# Nanobody substitutions against a NIPSNAP domain

A tryptophan set in a helix stands out on one face of the target, a NIPSNAP domain-containing protein from Actinomycetes. Nearby strands carry acidic and hydrophobic side chains. Every structure and binding effect described here is computed, not measured.

Target: MYQLRFYTLRTAEALQDYATVHWPRHIPSLRAFGVTTHGIWTDHDADTHRLVALIAYPDGADPGEVTAAYMASPEFAADMRGFDIGNIVDVEEVLLDPAALSPLS

Starting nanobody: QVQLVETGGGLVQAGGSLRLSCAASGSTDLIRSMGWFRQAPGKEREFVATIRFFRGRTYYADSVKGRFTISRDNGKNMVYLQMHSLKPEDTAIYYCAAAGLFGSSRPDYADYWGQGTQVTVSS

Folding the sequences together gives this model.
Amino acid sequence: MYQLRFYTLRTAEALQDYATVHWPRHIPSLRAFGVTTHGIWTDHDADTHRLVALIAYPDGADPGEVTAAYMASPEFAADMRGFDIGNIVDVEEVLLDPAALSPLS
Amino acid sequence: QVQLVETGGGLVQAGGSLRLSCAASGSTDLIRSMGWFRQAPGKEREFVATIRFFRGRTYYADSVKGRFTISRDNGKNMVYLQMHSLKPEDTAIYYCAAAGLFGSSRPDYADYWGQGTQVTVSS
Repeated sequence: MYQLRFYTLRTAEALQDYATVHWPRHIPSLRAFGVTTHGIWTDHDADTHRLVALIAYPDGADPGEVTAAYMASPEFAADMRGFDIGNIVDVEEVLLDPAALSPLS
Repeated sequence: QVQLVETGGGLVQAGGSLRLSCAASGSTDLIRSMGWFRQAPGKEREFVATIRFFRGRTYYADSVKGRFTISRDNGKNMVYLQMHSLKPEDTAIYYCAAAGLFGSSRPDYADYWGQGTQVTVSS
């Protein structure tokens, strides 16, 4: 099961920090929880302060349970070290099923 | 840890109005939305309304649209449910609820729950 995640950051600086420091740390930590990161992008409109990530959960996994386990882990704490979580002002997510012939299935 | 405390419940006649309040305390930096659910006797808990803290977007169950208004104190961790044109079928325990930063973004999702406050609509 795939998920798009949208992060809105308080400032452009927080966005840059989250995208270049903290998300690179999330990638291997998430993999240890069975989560594959397919891409991380920043919104082309810089005024949005928005980061987009595409991830995939293991087959049969509950995305909410996996996310909760990661967020409670020492890995998450280490990945977020040096980042003020208050700079994340909103998070949205959409669970996705591959369409027929989707390159990601 | 997030604690949610509801106030404002009570008995009201059909057609009347009531205002519920909810105060959040504790790790409130982790809250990205707050709202209300309700549970009538013998029924499952159902979504009523929620407000996202970012830009103040609101969502309502179809059964309450046009009658209930959710709002938030400017910059505070207080939300209100203003209820108008109350019907006997609105009788329920109303629970304040909050969704955390990393929880589901669905309007009907919640991570944290209050103790509930009774609303009874008579006649």

Residues are numbered sequentially along each chain, not by an antibody scheme. The starting binder meets the target's acidic strand through R52 and R57 in CDR2 and S104 and S105 in CDR3, while its L30, F54, L101 and F102 supply hydrophobic packing. Each candidate is made from the baseline, the best design so far, and compared with it. All substitutions are in the binder.

## 1. R52N

R52N is predicted to weaken binding severely. The arginine forms salt bridges with target D90 and E92 and hydrogen-bonds to the V91 backbone. Asparagine, short and neutral, probably cannot replace that reach or charge, and the candidate has no reliable pose.

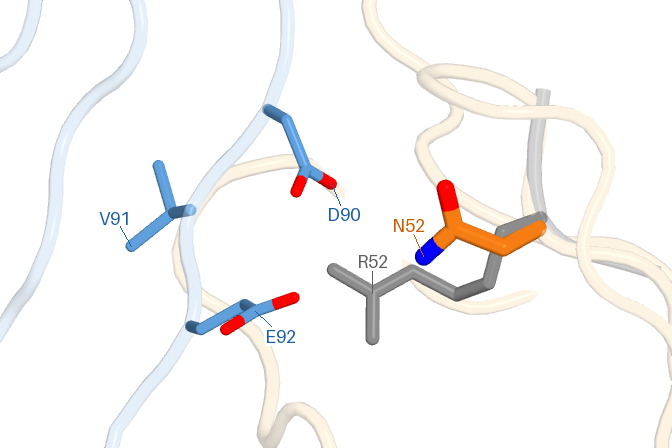
R52N laid onto the earlier pose near target D90, V91 and E92, with the old side chain gray, the new one orange and target residues blue. In every panel, a dashed line is a polar contact in that particular model; the discussion ignores those that don't recur across predictions.

## 2. F54Y

F54Y leaves predicted binding essentially unchanged. Tyrosine packs against target T8, V89 and D90 just as phenylalanine does, although the binder's R52 loses its salt bridge to E92. The baseline keeps F54.

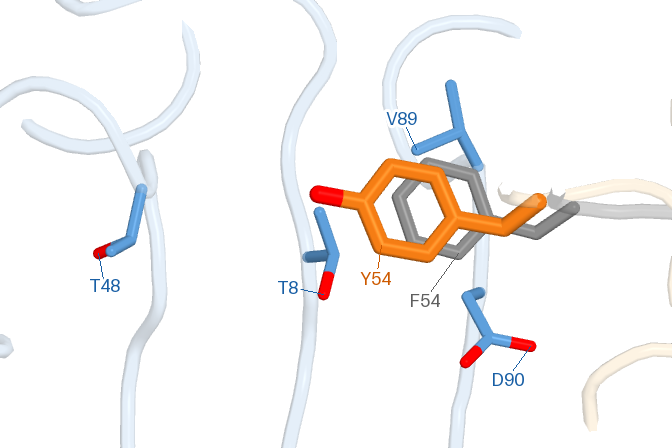
F54Y beside target T8, T48, V89 and D90.

## 3. F54L

With F54L, the modelled interface deteriorates sharply, and no dependable pose remains. Leucine is still hydrophobic, so what goes missing may be the flat ring lying against target T8, V89 and D90.

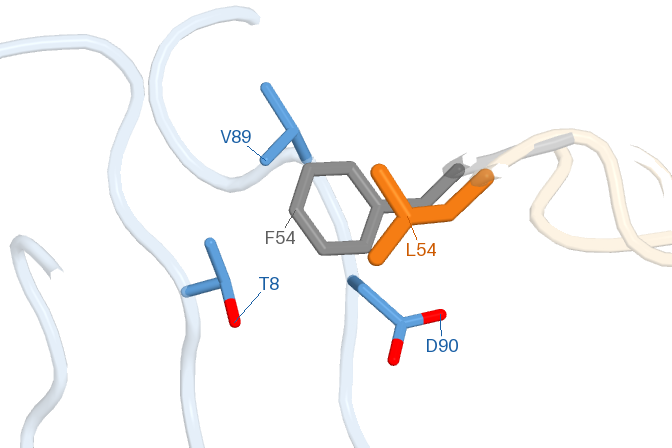
F54L with target T8, V89 and D90.

## 4. R32N and F54I

R32N with F54I ranks far worse and cannot be placed with confidence. R32, in CDR1, only grazes target D90 in the baseline. Losing the ring at 54 could be enough, as with leucine, but neither substitution is isolated.

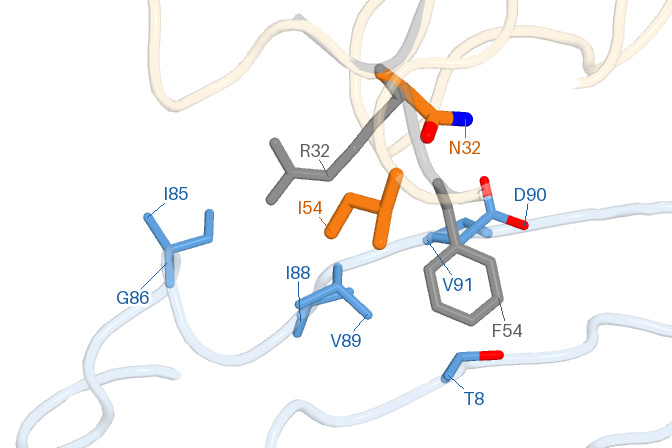
F54I and R32N laid onto the earlier pose, near target T8, I85 and I88 through V91.

## 5. R32Q and F54W

R32Q with F54W is predicted to be tolerated, ranking about level. Tryptophan preserves the ring's packing, and Q32 gains a hydrogen bond to the target's V91 backbone. In exchange, binder R52 loses its bridge to E92 and F102 leaves I88. The baseline stays.

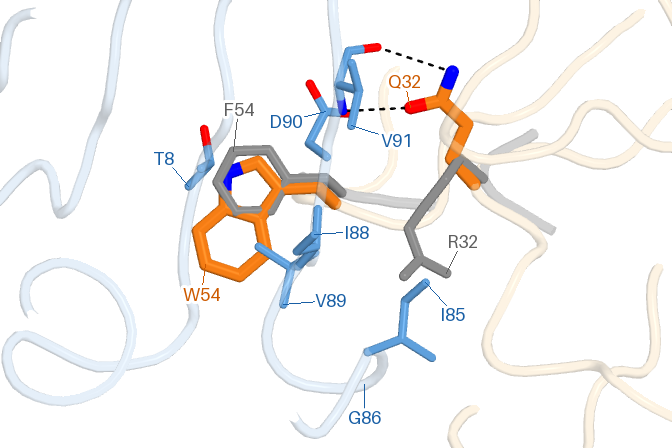
F54W and R32Q near target T8, I85 and I88 through V91.

## 6. R52N and G103K

Predicted binding is greatly reduced by R52N with G103K, and the pose is uncertain. G103, in CDR3, scarcely meets target E93. A lysine there does not make up for the arginine's lost salt bridges, and its own effect cannot be separated out.

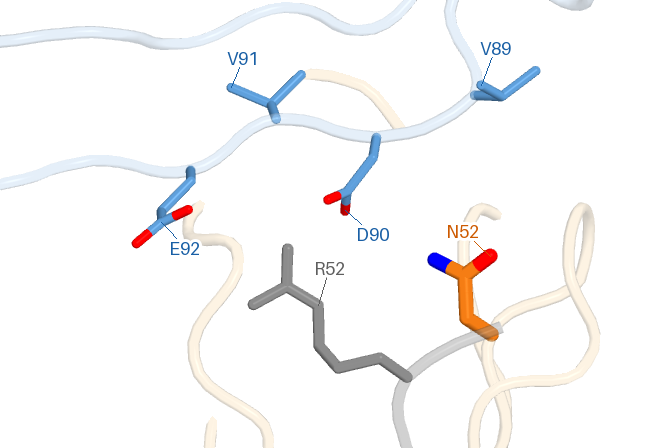
R52N beside target V89, D90, V91 and E92.

## 7. F102Y and S105T

F102Y with S105T is predicted to be highly damaging, leaving no trustworthy pose. F102 packs against target M71, I85 and I88, while S105 hydrogen-bonds to the side chain and backbone of E93. Either a hydroxyl among hydrophobic residues or a methyl crowding the strand could be responsible.

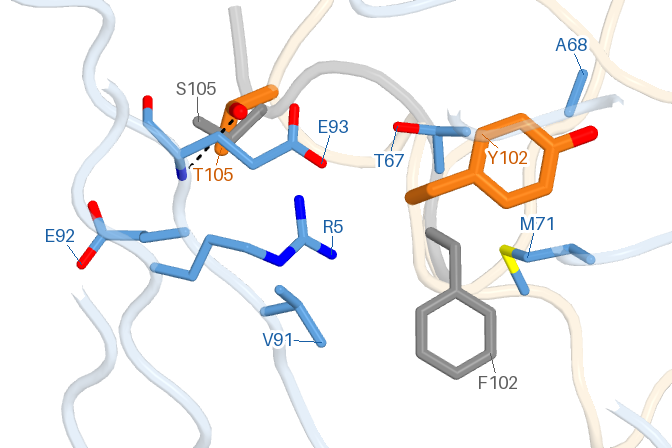
F102Y and S105T near target R5, T67, M71, E92 and E93.

## 8. F102P and G103I

F102P with G103I ranks worse, without a settled pose. Proline removes the ring that meets target M71, I85 and I88, and isoleucine replaces a flexible glycine. Lost packing and a stiffer CDR3 are both plausible causes.

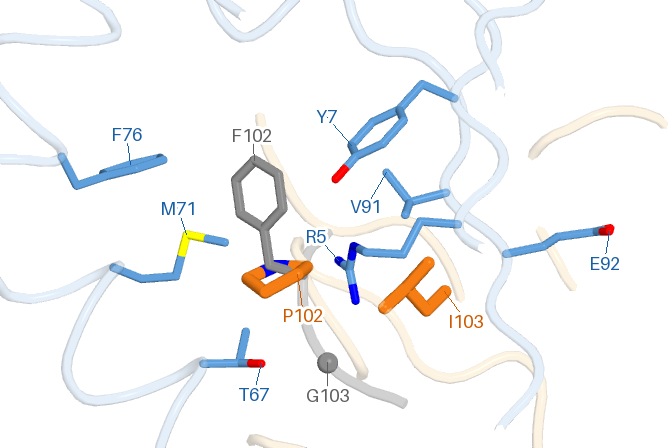
F102P and G103I laid onto the earlier pose, near target R5, Y7, M71 and F76.

## 9. L101F

The modelled interface deteriorates badly with L101F. Leucine fits against target I88 and V91, whereas the phenylalanine candidate finds no convincing placement. This CDR3 position seems to need a particular shape as well as hydrophobicity.

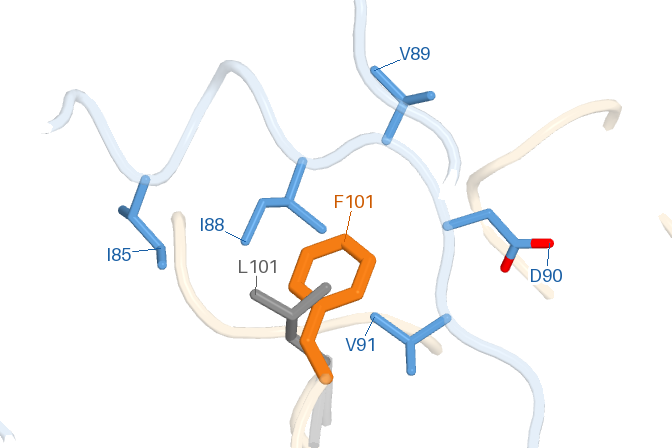
L101F near target I85, I88 and V91.

## 10. F54T

F54T is predicted to weaken binding greatly. Small, polar threonine presumably cannot cover target T8, V89 and D90 as a ring does, and the pose is again unresolved.

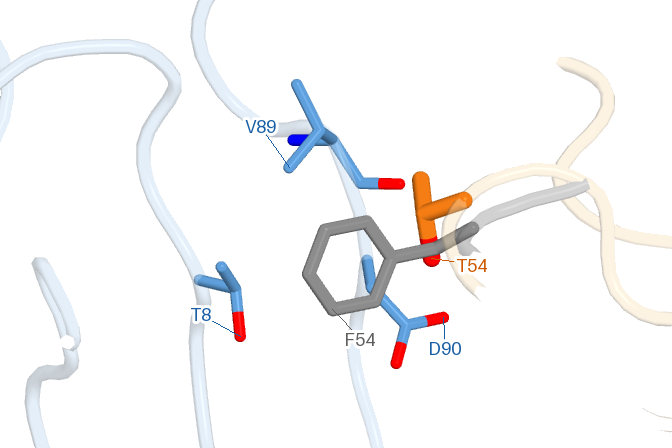
F54T laid onto the earlier pose beside target T8, V89 and D90.

## 11. D111N

With D111N, the modelled interface improves greatly. The CDR3 aspartate has no stable target contact. Asparagine hydrogen-bonds to target T67 and the G64 backbone and packs against M71, probably because its amide can donate hydrogen bonds and has no charge to bury.

The pose shifts and CDR1 engages further: binder D29 packs against target I85, L30 reaches F76, and R32 hydrogen-bonds to the I85 backbone. Binder R52 gives up its bond to the V91 backbone, F54 leaves T8, and L101 leaves V91. This candidate becomes the baseline.

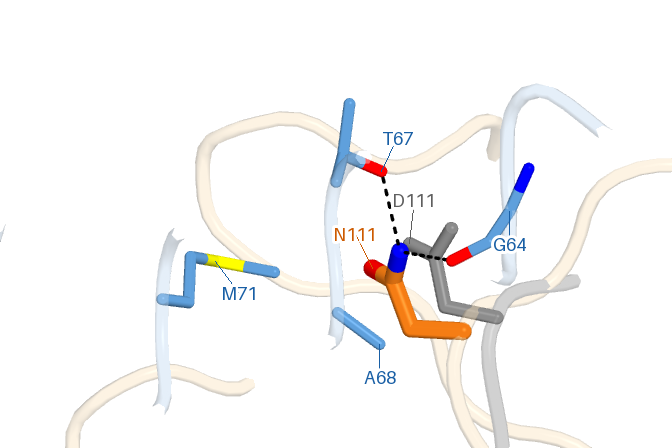
D111N with target G64, T67, A68 and M71, the old binder laid onto the new pose.

## 12. N111L

N111L reduces predicted binding. Leucine cannot make the amide's hydrogen bonds and only brushes target A68. The pose moves again, restoring binder F54's contact with T8 but costing L30 its packing on F76 and L101 its backbone bond to Y7. Removing the original charge is apparently only part of what asparagine offers.

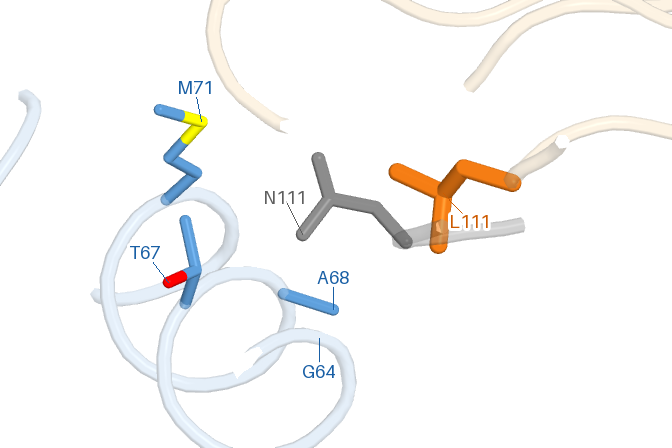
N111L with target G64, T67, A68 and M71.

## 13. F54Y

On the baseline carrying N111, F54Y is predicted to be advantageous. Either ring packs against target V89 and D90, so local contacts do not explain the gain. Elsewhere, binder Q1 meets A72, Y109 meets Q3, and D108 forms a backbone hydrogen bond with G64, while F102 loses its backbone bond to R5. Y54, neutral in the starting design, is carried forward.

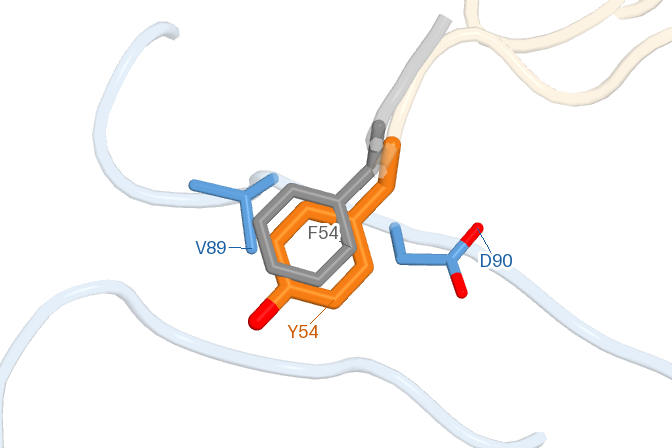
F54Y beside target V89 and D90.

## 14. Y54M

Y54M ranks worse. Methionine retains contact with target V89 but loses D90, again suggesting that a broad ring covers this spot best.

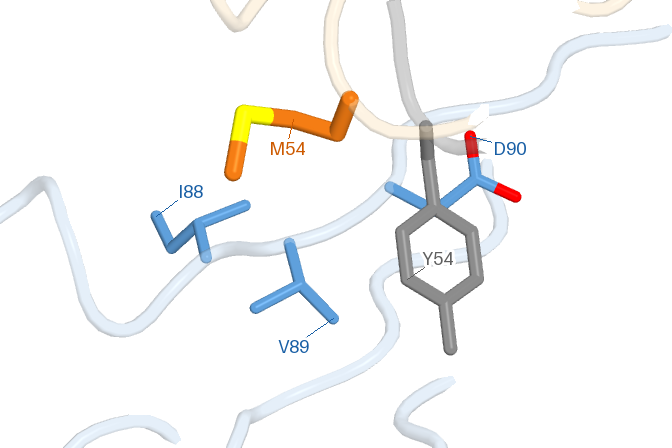
Y54M near target I88, V89 and D90.

## 15. R32Y and L101K

R32Y with L101K is predicted to weaken binding drastically, and no firm pose emerges. In the baseline, R32 hydrogen-bonds to the backbone of target I85 and I88, and L101 nestles among M71, F76, I85 and I88. Losing the arginine's bonds or putting a charge in that hydrophobic cluster could each account for the result.

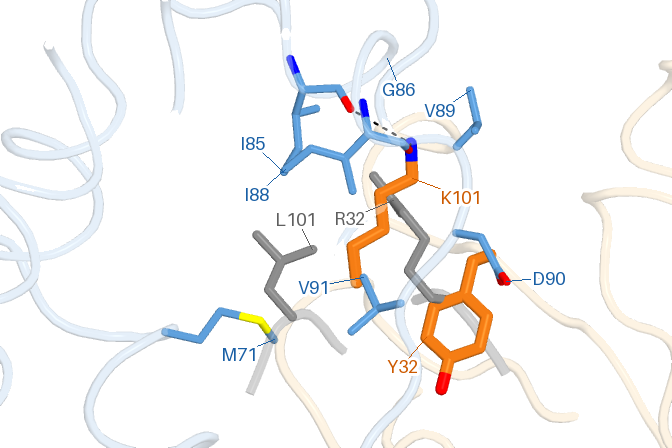
L101K and R32Y near target M71, I85, I88 and V91.

## 16. Y109R

Y109R is predicted to be damaging. The CDR3 tyrosine packs against target M1, Q3, Y57, P63 and L95, and arginine loses Q3 and Y57, perhaps for lack of a ring. Binder D108 also loses its backbone bond to G64. New hydrogen bonds from F102 to R5 and S104 to E93 do not compensate.

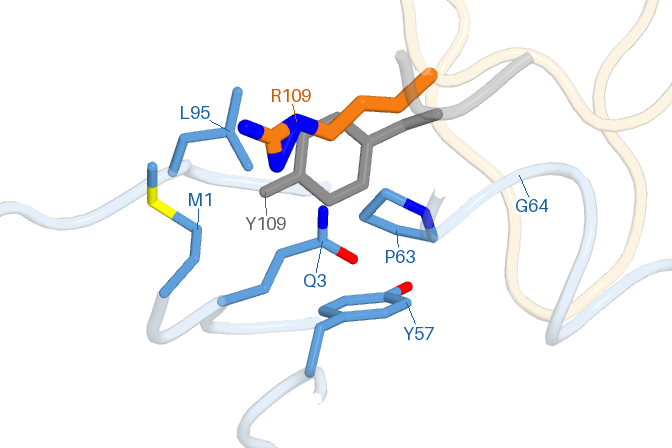
Y109R among target M1, Q3, Y57, P63 and L95.

## 17. D108Q and A110I

Predicted binding is improved by D108Q with A110I. In CDR3, Q108 keeps the backbone bond to target G64 and adds packing against P63, while I110 makes only glancing contact with G64 and E65. Removing a negative charge near target D62 and E65 may help, though neither substitution is tested alone. Both enter the baseline.

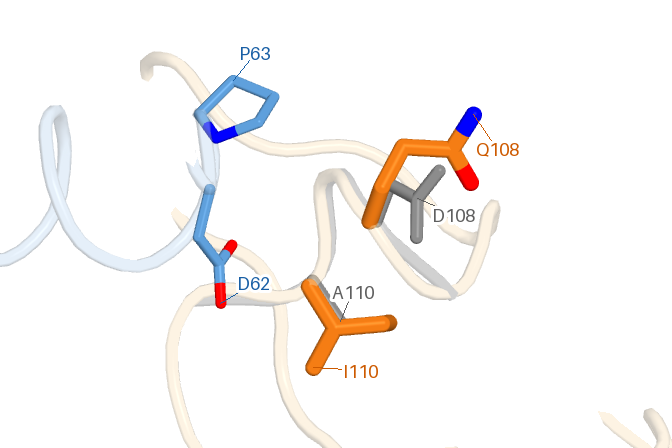
D108Q and A110I near target D62 and P63.

## 18. S104Y and I110L

S104Y with I110L ranks far worse. Y104 adds target L95 to the serine's contact with E93, and L110 merely skims G64. Meanwhile, binder L101 loses M71, Q108 loses P63, and F102 loses its backbone bond to Y57. The scattered losses suggest that one or both substitutions unseat CDR3.

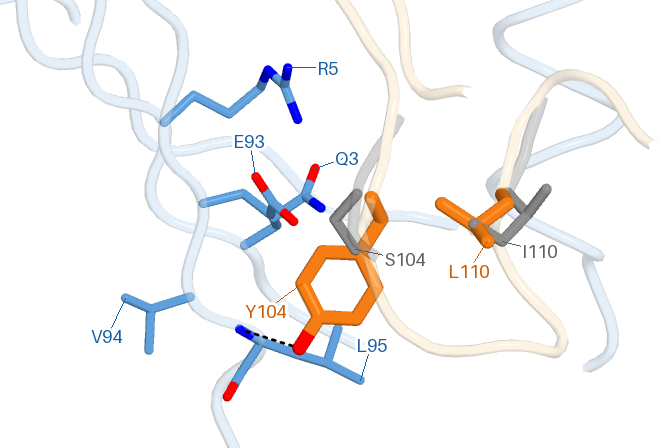
S104Y and I110L, with target Q3, R5, E93, V94 and L95.

## What the target wants

The best design is candidate 17, carrying F54Y, D108Q, A110I and D111N. It ranks far better than the start, with a confidently modelled interface.

Final nanobody: QVQLVETGGGLVQAGGSLRLSCAASGSTDLIRSMGWFRQAPGKEREFVATIRFYRGRTYYADSVKGRFTISRDNGKNMVYLQMHSLKPEDTAIYYCAAAGLFGSSRPQYINYWGQGTQVTVSS

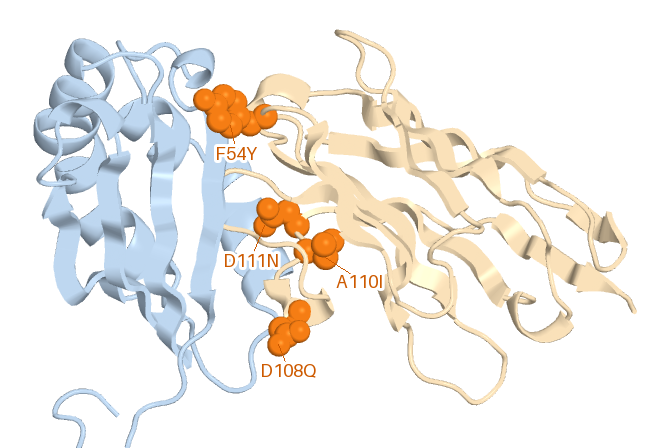
The final complex, with the target pale blue, the binder pale orange and side chains that differ from the start as orange spheres.

The predictions favor a CDR3 anchored by hydrophobic side chains. Binder L101 sits against target M71, F76, I85 and I88, and F102 lies among the helical residues W23, H26, L30, T67, Y70, M71 and F76. The backbone of binder residues 101 to 103 hydrogen-bonds to target R5, Y7 and Y57. Further along, the predictions favor tyrosine at 109 against Q3, Y57, P63 and L95, asparagine at 111 to bond with G64 and T67, and Q108 together with I110.

In CDR2, they favor arginine at 52 to pair with target D90 and E92, and an aromatic ring at 54, preferably tyrosine in the final pose. In CDR1, R32 bonds to the backbone of target I85 and I88, though it is never varied alone.

The predictions argue against asparagine at 52, non-aromatic residues at 54, phenylalanine at 101, arginine at 109, and aspartate or leucine at 111. Changes at 102 through 105, and lysine at 101, also call for caution, but they fare poorly only in pairs, so their individual costs remain unknown.